Side-chain swaps in a minibinder against a probable Fe(2+)-trafficking protein

This site on the probable Fe(2+)-trafficking protein posed a mixed chemical problem. A binder had to cover nonpolar side chains on two loops, satisfy the exposed backbone beside them, and accommodate a helix bearing both lysines and glutamates.

Target sequence: MARMVYCIKLNQELEGLDKAPIPGEIGKRVYEQVSKQAWKMFEEHFKMVMNEYRLNLMDPRTDEIFKQQVQQFLFSGTAARPEGFVEPTS

Starting minibinder, 94 residues: SPDYAALFFYEFFRIREKFWKLVKEKGEKFDEESRELVRRILEYASRFQQALLEYIEKERKGEEEEKEELREKAREFLRKINDFLEELIERFER

Modelled complex:
Amino acid sequence: MARMVYCIKLNQELEGLDKAPIPGEIGKRVYEQVSKQAWKMFEEHFKMVMNEYRLNLMDPRTDEIFKQQVQQFLFSGTAARPEGFVEPTS
Amino acid sequence: SPDYAALFFYEFFRIREKFWKLVKEKGEKFDEESRELVRRILEYASRFQQALLEYIEKERKGEEEEKEELREKAREFLRKINDFLEELIERFER
Repeated sequence: MARMVYCIKLNQELEGLDKAPIPGEIGKRVYEQVSKQAWKMFEEHFKMVMNEYRLNLMDPRTDEIFKQQVQQFLFSGTAARPEGFVEPTS
Repeated sequence: SPDYAALFFYEFFRIREKFWKLVKEKGEKFDEESRELVRRILEYASRFQQALLEYIEKERKGEEEEKEELREKAREFLRKINDFLEELIERFER
């Protein structure tokens, strides 16, 4: 039986994630308020952010960028360029 | 079906947290064997990241066979990272 959440990103009842997708309070919030569908949209978005800014998941600085993108994409309704992030040279 | 990318992000971030905590606390004491383990961790982390990003792209495109192959690769790379990290941690458990 699928667990249903009211998805704040998509503004409707949708199947939720099976588990929190990241540790901590932001992960609890995603588990409770974000659907599987919206989370997959975020994953595709974050892949593009990682490629554009050449982010490395092992770099602790990426953790803050990841959290910022979760907040902006899922809880503000749109994706945003990371605050204070220096644009990569092309 | 499970969202494997979410599971991989979760597991990776937990492993990364343990890794950098160890580096911060013990990094000045790393001998050559410890530095080799760190190099292995970083190599496999790079491979894991590449596999995870390709997995997300294949999932977006609905390429199920290739997606499953990438899932297994990402899982194995993550396991390798964890094994090397546990070996590194054990060197400082005393």

The binder's first helix lay mainly against the target's loops, around P21 and M58, while its second ran from the M58 loop along the charged helix. All structures and binding outcomes described here were predicted by computation, and none was measured. Each variant was made from the best design so far, the current lead, and compared with it. Swap positions always refer to the binder.

1. The first variant swapped Q to N at position 49, L to I at 52 and R to H at 60. Q49 had hydrogen-bonded to the backbone of target L55 and L57, L52 had grazed L57, and R60 had rested on target E44. The result was a much poorer predicted binder. N49 kept both hydrogen bonds but lost glutamine's contact with target M50, and H60 had no stable partner, so shorter reach may have mattered.

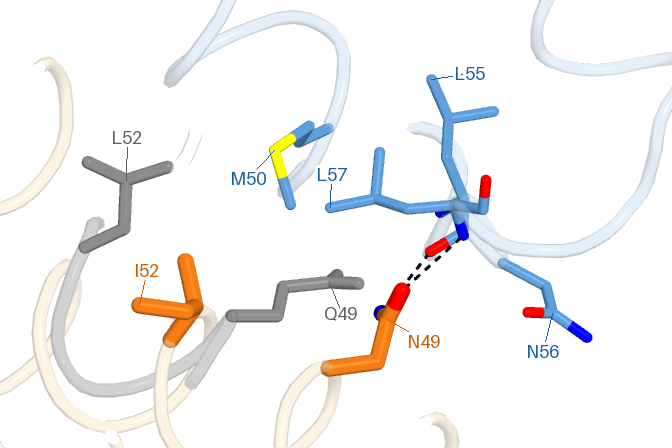
Q to N at 49 and L to I at 52, with old side chains gray, new ones orange, and target M50, L55, N56 and L57 blue. The close-ups each come from a single predicted structure, whose polar contacts are dashed; the text counts only contacts that most of the models share.

2. Next came A to G at position 5, E to I at 57 and R to K at 60. A5 had brushed target E43, E57 had formed a salt bridge with target K47, and R60 had met target E44. Predicted binding was far poorer. All three replacements made only glancing contact. The missing salt bridge and a helix-weakening glycine were both plausible costs.

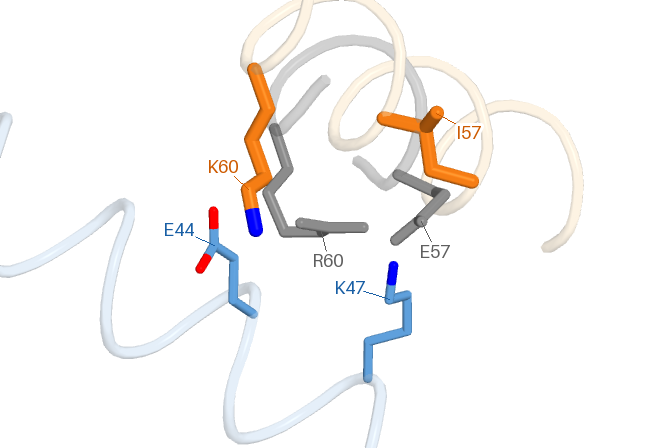
E to I at 57 and R to K at 60, beside target E44 and K47.

3. This variant combined Y to V at position 10, A to L at 45 and E to D at 59. The old residues had contacted target P21 through P23, M58 and K40, respectively. It was a much poorer predicted binder and could not be placed reliably on the target, leaving no contacts to explain the decline.

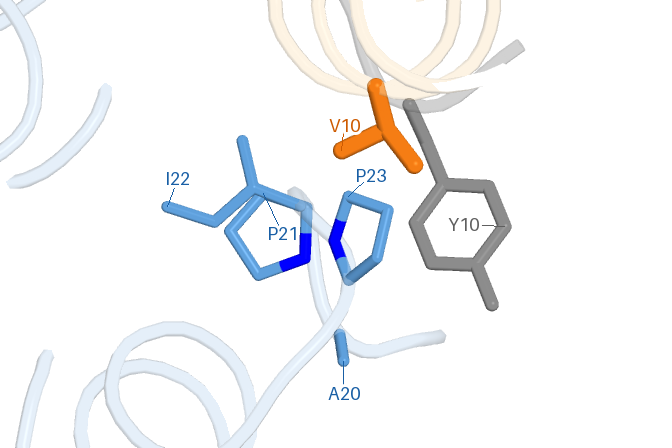
Y to V at 10, overlaid on the earlier pose, with target A20 through P23.

4. The swaps were P to K at position 2, D to Q at 3 and A to I at 45. P2 had grazed target D18, D3 had sat near the like-charged target E43, and A45 had lain against target M58. Predicted binding fell sharply, and no dependable complex emerged. As in variant 3, position 45 had grown, so crowding of M58 was one possibility.

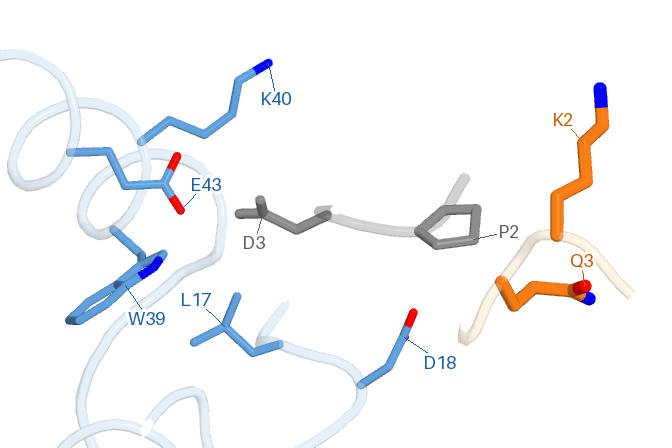
P to K at 2 and D to Q at 3, overlaid on the earlier pose, near target D18, K40 and E43.

5. F to L at position 9 accompanied A to G at 45. F9 had packed against target L57 and F66, and A45 against target M58. This was a better predicted binder and became the current lead, carrying both swaps forward. L9 met target I22, and although G45 scarcely reached M58, binder L42 now did. Less bulk may have let the helices settle more favorably, but neither swap was tested alone.

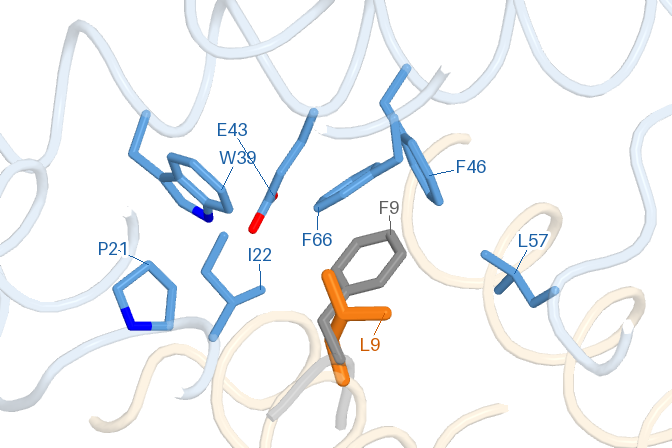
F to L at 9, among target I22, F46, L57 and F66.

6. The new lead received A to E at position 6 and L to F at 53. A6 had touched target P21, and L53 had touched target F46 and K47. A poorer predicted binder resulted. E6 lay against target L17, F53 traded F46 for target M50, and binder D3 lost the salt bridge it made to target K40 in the lead. The larger side chains may have disturbed the local fit.

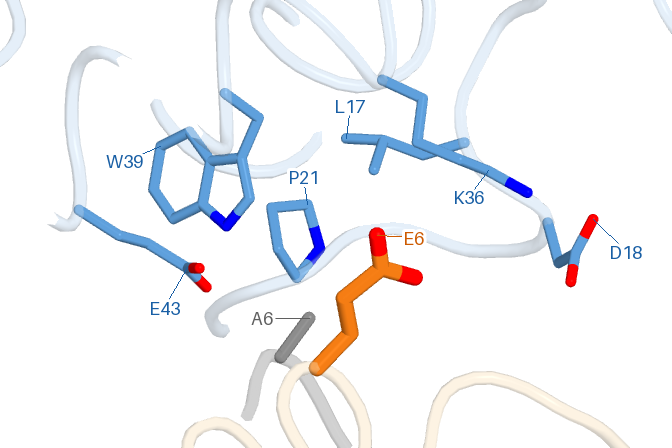
A to E at 6, near target L17, P21 and W39.

7. Y to S at position 10 was paired with I to Y at 56. Y10 had covered target A20 through P23 and shared a backbone-to-backbone hydrogen bond with P21, while I56 had rested on target E43. The variant was a far poorer predicted binder. S10 touched only P21, without the hydrogen bond, and Y56 turned to target K47. A looser hold on the loop probably contributed.

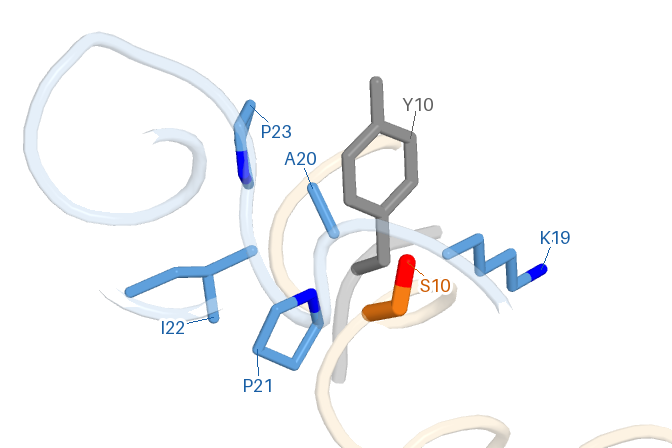
Y to S at 10, beside target K19 through P23.

8. Here the swaps were Y to M at position 10, on the target's P21 loop, and L to I at 42, which had leaned on target M58. Predicted binding was poorer. M10 covered the same loop residues as tyrosine but lacked the backbone hydrogen bond, and I42 hardly reached M58. Either loss could have been responsible.

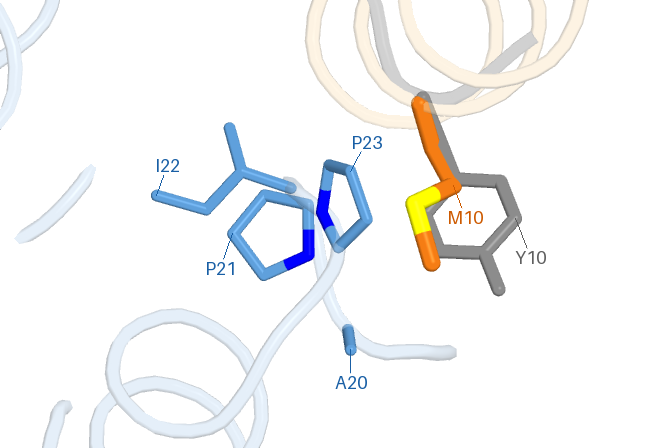
Y to M at 10, beside target A20 through P23.

9. L to K at position 7 came with Y to F at 10. L7 had contacted target K19, and Y10 the adjoining stretch of loop. Together they gave a much poorer predicted binder. K7 found no lasting contact, perhaps because K19 repelled it. F10 stayed on target P21 through P23 but lost both target A20 and the backbone hydrogen bond.

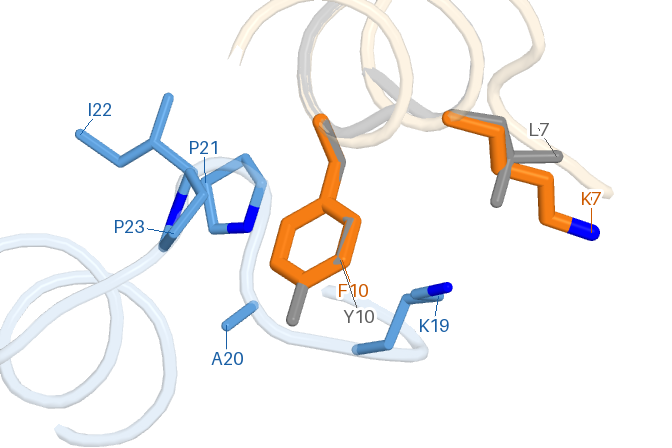
L to K at 7 and Y to F at 10, with target K19 through P23.

10. Y to F at position 10 was tried with I to L at 41 and E to D at 59. Y10 had held the target's P21 loop, I41 had skimmed target M58, and E59 had paired with target K40. This too was a far poorer predicted binder. L41 gained packing against M58 and D59 kept the salt bridge, but F10 lacked the backbone hydrogen bond and binder D3 parted from K40. Suspicion again fell on position 10.

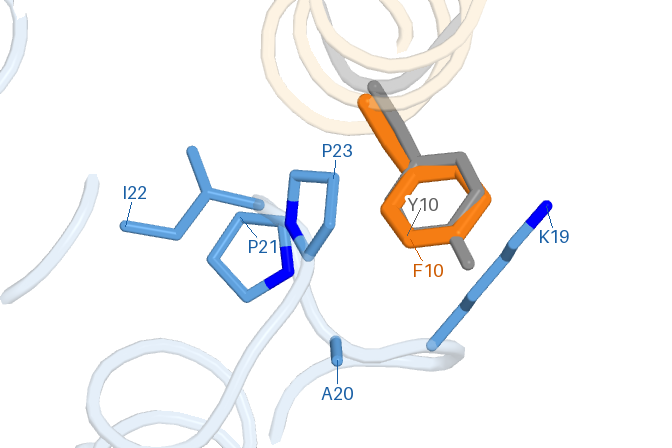
Y to F at 10, beside target K19 through P23.

11. Two alanine swaps followed, P to A at position 2 and L to A at 7. P2 had brushed target D18, and L7 had packed against target K19. Predicted binding was essentially unchanged, and the lead was retained. Both alanines made only light contact, while binder D3 exchanged its salt bridge for a hydrogen bond to the D18 backbone. Neither original side chain appeared essential.

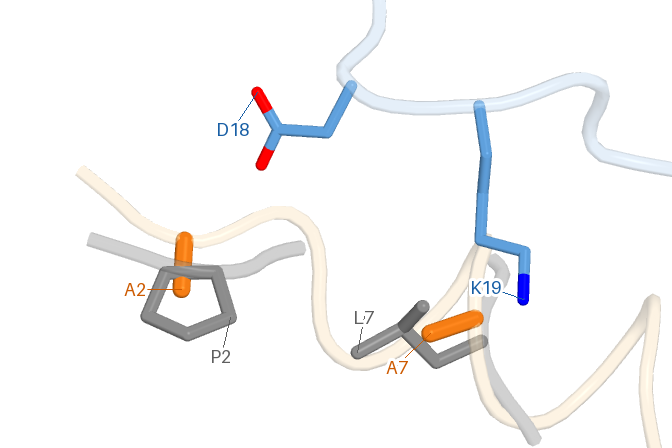
P to A at 2 and L to A at 7, near target D18 and K19.

12. This variant joined Y to F at position 10 with L to G at 53. Y10 had lain on the target's P21 loop, and L53 on target F46 and K47. It was a poorer predicted binder, and its pose shifted. F10 moved among target I22, W39, E43 and F66, while the G53 backbone hydrogen-bonded to target N51. Changing a contact on each helix may have allowed the binder to slide.

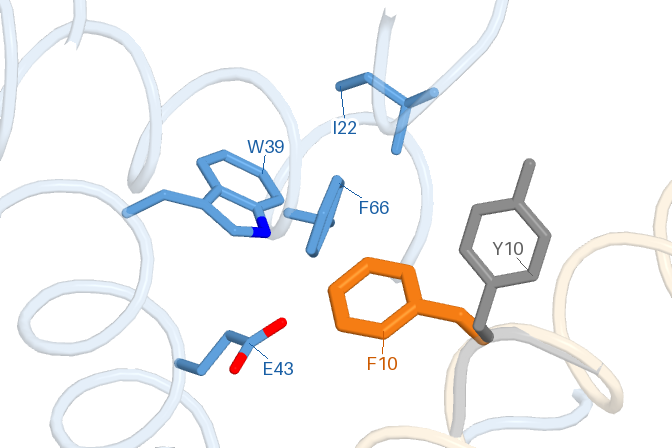
Y to F at 10, with the old binder overlaid on the new pose, among target I22, W39, E43 and F66.

13. The swaps were F to Q at position 19 and E to Y at 59. F19 had helped cover target M58, and E59 had formed a salt bridge with target K40. Predicted binding was much poorer, with no trustworthy arrangement of the two chains. Removing a nonpolar contact and a charge pair was a plausible cause, though their effects could not be separated.

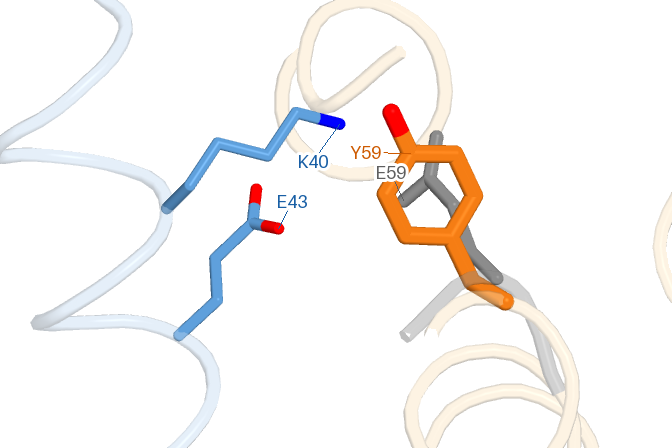
E to Y at 59, overlaid on the earlier pose, near target K40 and E43.

14. D to L at position 3, F to R at 12 and E to D at 59 were made together. Both acids had paired with target K40, and F12 had covered target L57 and M58. The outcome was a far poorer predicted binder whose placement was uncertain. Arginine's charge probably suited that nonpolar patch badly, but no contacts were available to confirm this.

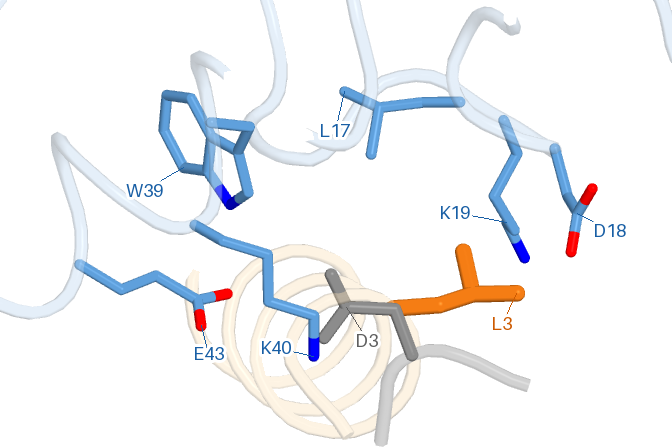
D to L at 3, overlaid on the earlier pose, near target D18, K40 and E43.

15. E to D at position 59 was combined with R to A at 60. E59 had bridged to target K40 while lying near target E43, and R60 had rested on target E44. This variant was a better predicted binder, and both swaps entered the current lead. D59 kept the salt bridge and A60 still touched E44, although binder D3 lost its bridge to K40. The contacts did not clearly explain the gain, but the result suggested that other swaps had driven the declines in variants 3, 10 and 14.

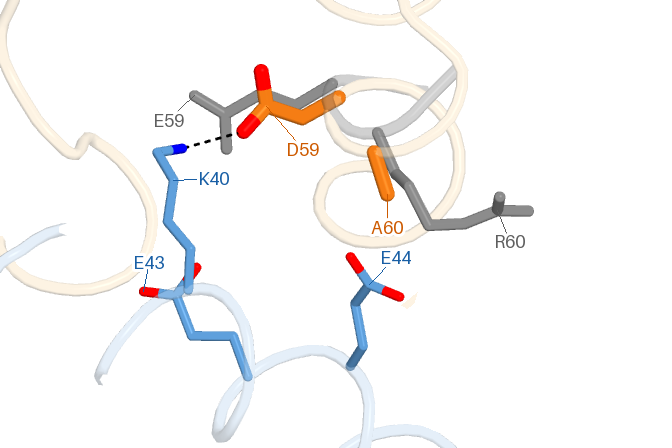
E to D at 59 and R to A at 60, with target K40, E43 and E44.

16. The next swaps were D to Y at position 3 and Y to F at 10. D3 had sat near target E43, and Y10 had hydrogen-bonded through its backbone to target P21. Predicted binding dropped steeply. Y3 spread over target L17 through K19 and P21 and bonded to the D18 backbone, but F10 left P21, and binder L9 and F13 lost target I22. The new contacts seemed to come at the expense of more valuable ones.

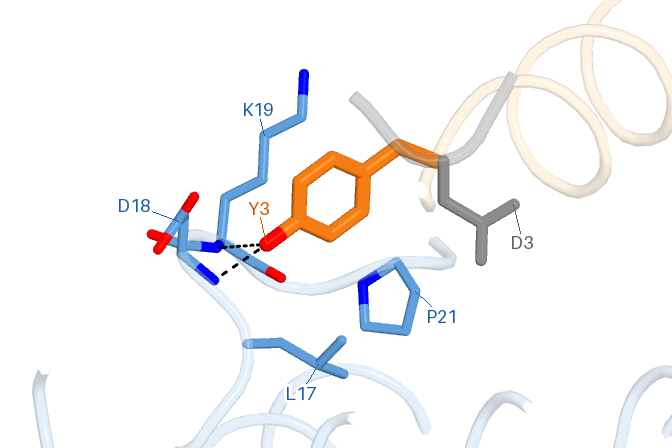
D to Y at 3, with the old binder overlaid on the new pose, beside target L17, D18, K19 and P21.

17. This variant carried Y to Q at position 10, F to Y at 19 and R to Q at 94. Y10 had covered the target's P21 loop, F19 had met target M58, and R94 had lacked a stable partner. It proved a better predicted binder and became the current lead with all three swaps. Q10 packed only against P21 but kept the backbone hydrogen bond, Y19 stayed on M58, and Q94 remained unengaged. That bond may have mattered more than broad loop coverage, though keeping it did not explain the improvement.

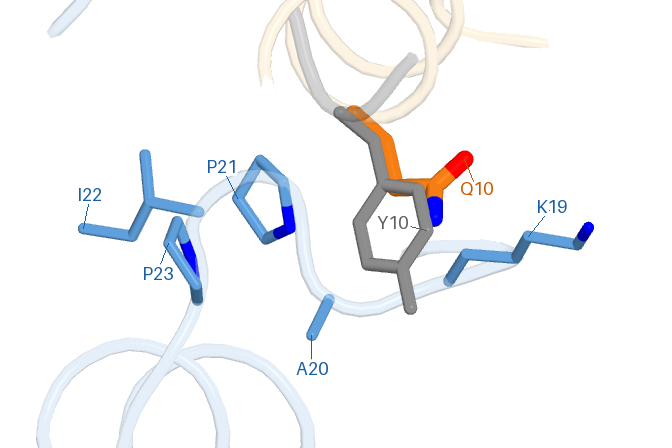
Y to Q at 10, beside target K19 through P23.

18. P to F at position 2 was joined by R to H at 16 and I to S at 41. P2 and I41 had only skirted the target, whereas R16 had paired with target D63, hydrogen-bonded to the L57 backbone and lain across M58 and P60. The variant was a much poorer predicted binder, with no reliable docking. Histidine, shorter and mostly neutral, probably could not fill arginine's several roles.

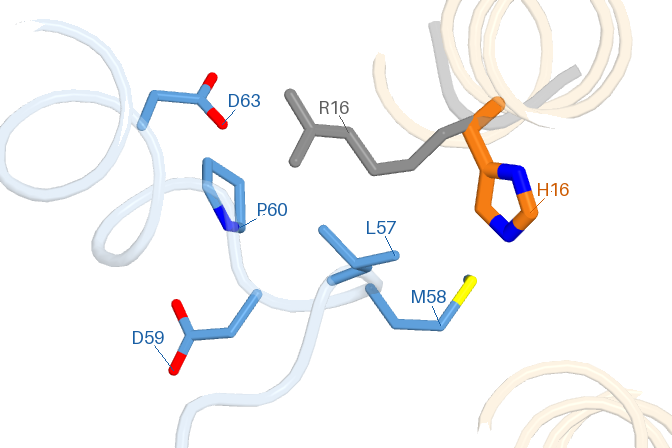
R to H at 16, overlaid on the earlier pose, near target L57, M58, P60 and D63.

19. The swaps were F to Y at position 12, Q to Y at 49 and I to Y at 56. F12 had covered target L57 and M58, Q49 had bonded to the backbone of target L55 and L57, and I56 had touched target E43 and F46. Predicted binding was far poorer, and the complex could not be modelled with confidence. The added bulk may have crowded the interface and displaced glutamine's hydrogen bonds.

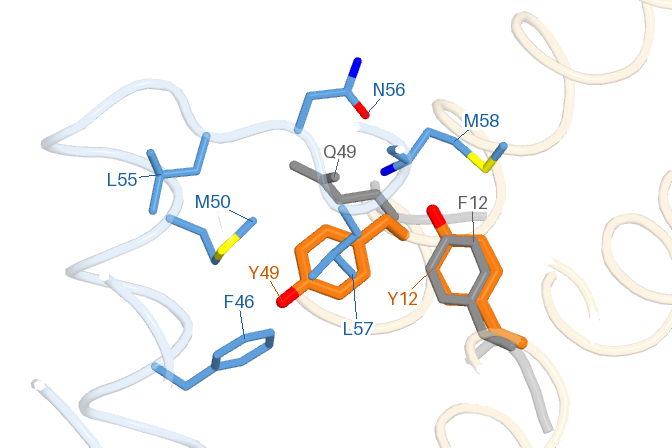
F to Y at 12 and Q to Y at 49, overlaid on the earlier pose, near target M50, L55, L57 and M58.

Variant 17 was the best overall, a far better predicted binder than the start, with a confidently modelled interface. It had accumulated L9, Q10, Y19, G45, D59, A60 and Q94.

Final sequence: SPDYAALFLQEFFRIREKYWKLVKEKGEKFDEESRELVRRILEYGSRFQQALLEYIEKDAKGEEEEKEELREKAREFLRKINDFLEELIERFEQ

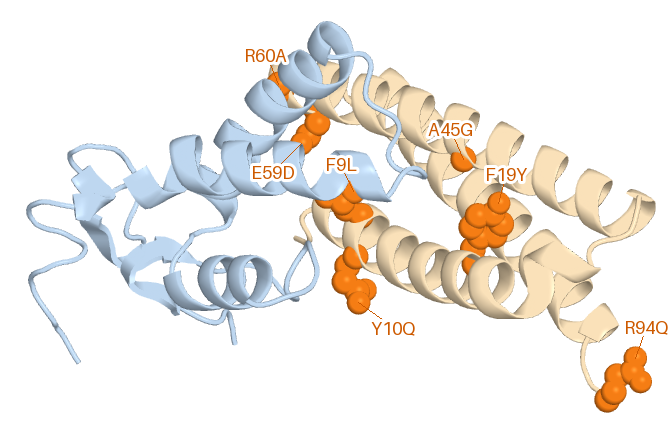
The final complex, with the target pale blue, the binder pale orange and side chains that differ from the start as orange spheres.

Overall, the predictions favored a nonpolar cover over target L57, M58 and P60, supplied by binder F12, Y19, W20 and L42, with a very small residue at position 45. Hydrogen-bond donors accompanied that cover: binder R16, W20 and Q49 engaged the loop's backbone, and R16 also paired with target D63. On the other loop, the favored designs placed binder F13 against target I22 and P23 and had glutamine or tyrosine at position 10, the only residues seen to preserve the backbone bond to target P21. Along the charged helix, they used aliphatic residues at binder positions 53 and 56, acids at 57 and 59 facing target K47 and K40, and as little as alanine at 60.

The predictions disfavored variants with bulk at 45, aromatics at 49, 53 or 56, charge at 12, nonpolar residues or serine at 10, or loss of the charges at 16, 57 or 59. Because every variant contained several swaps, each of these preferences remained an inference.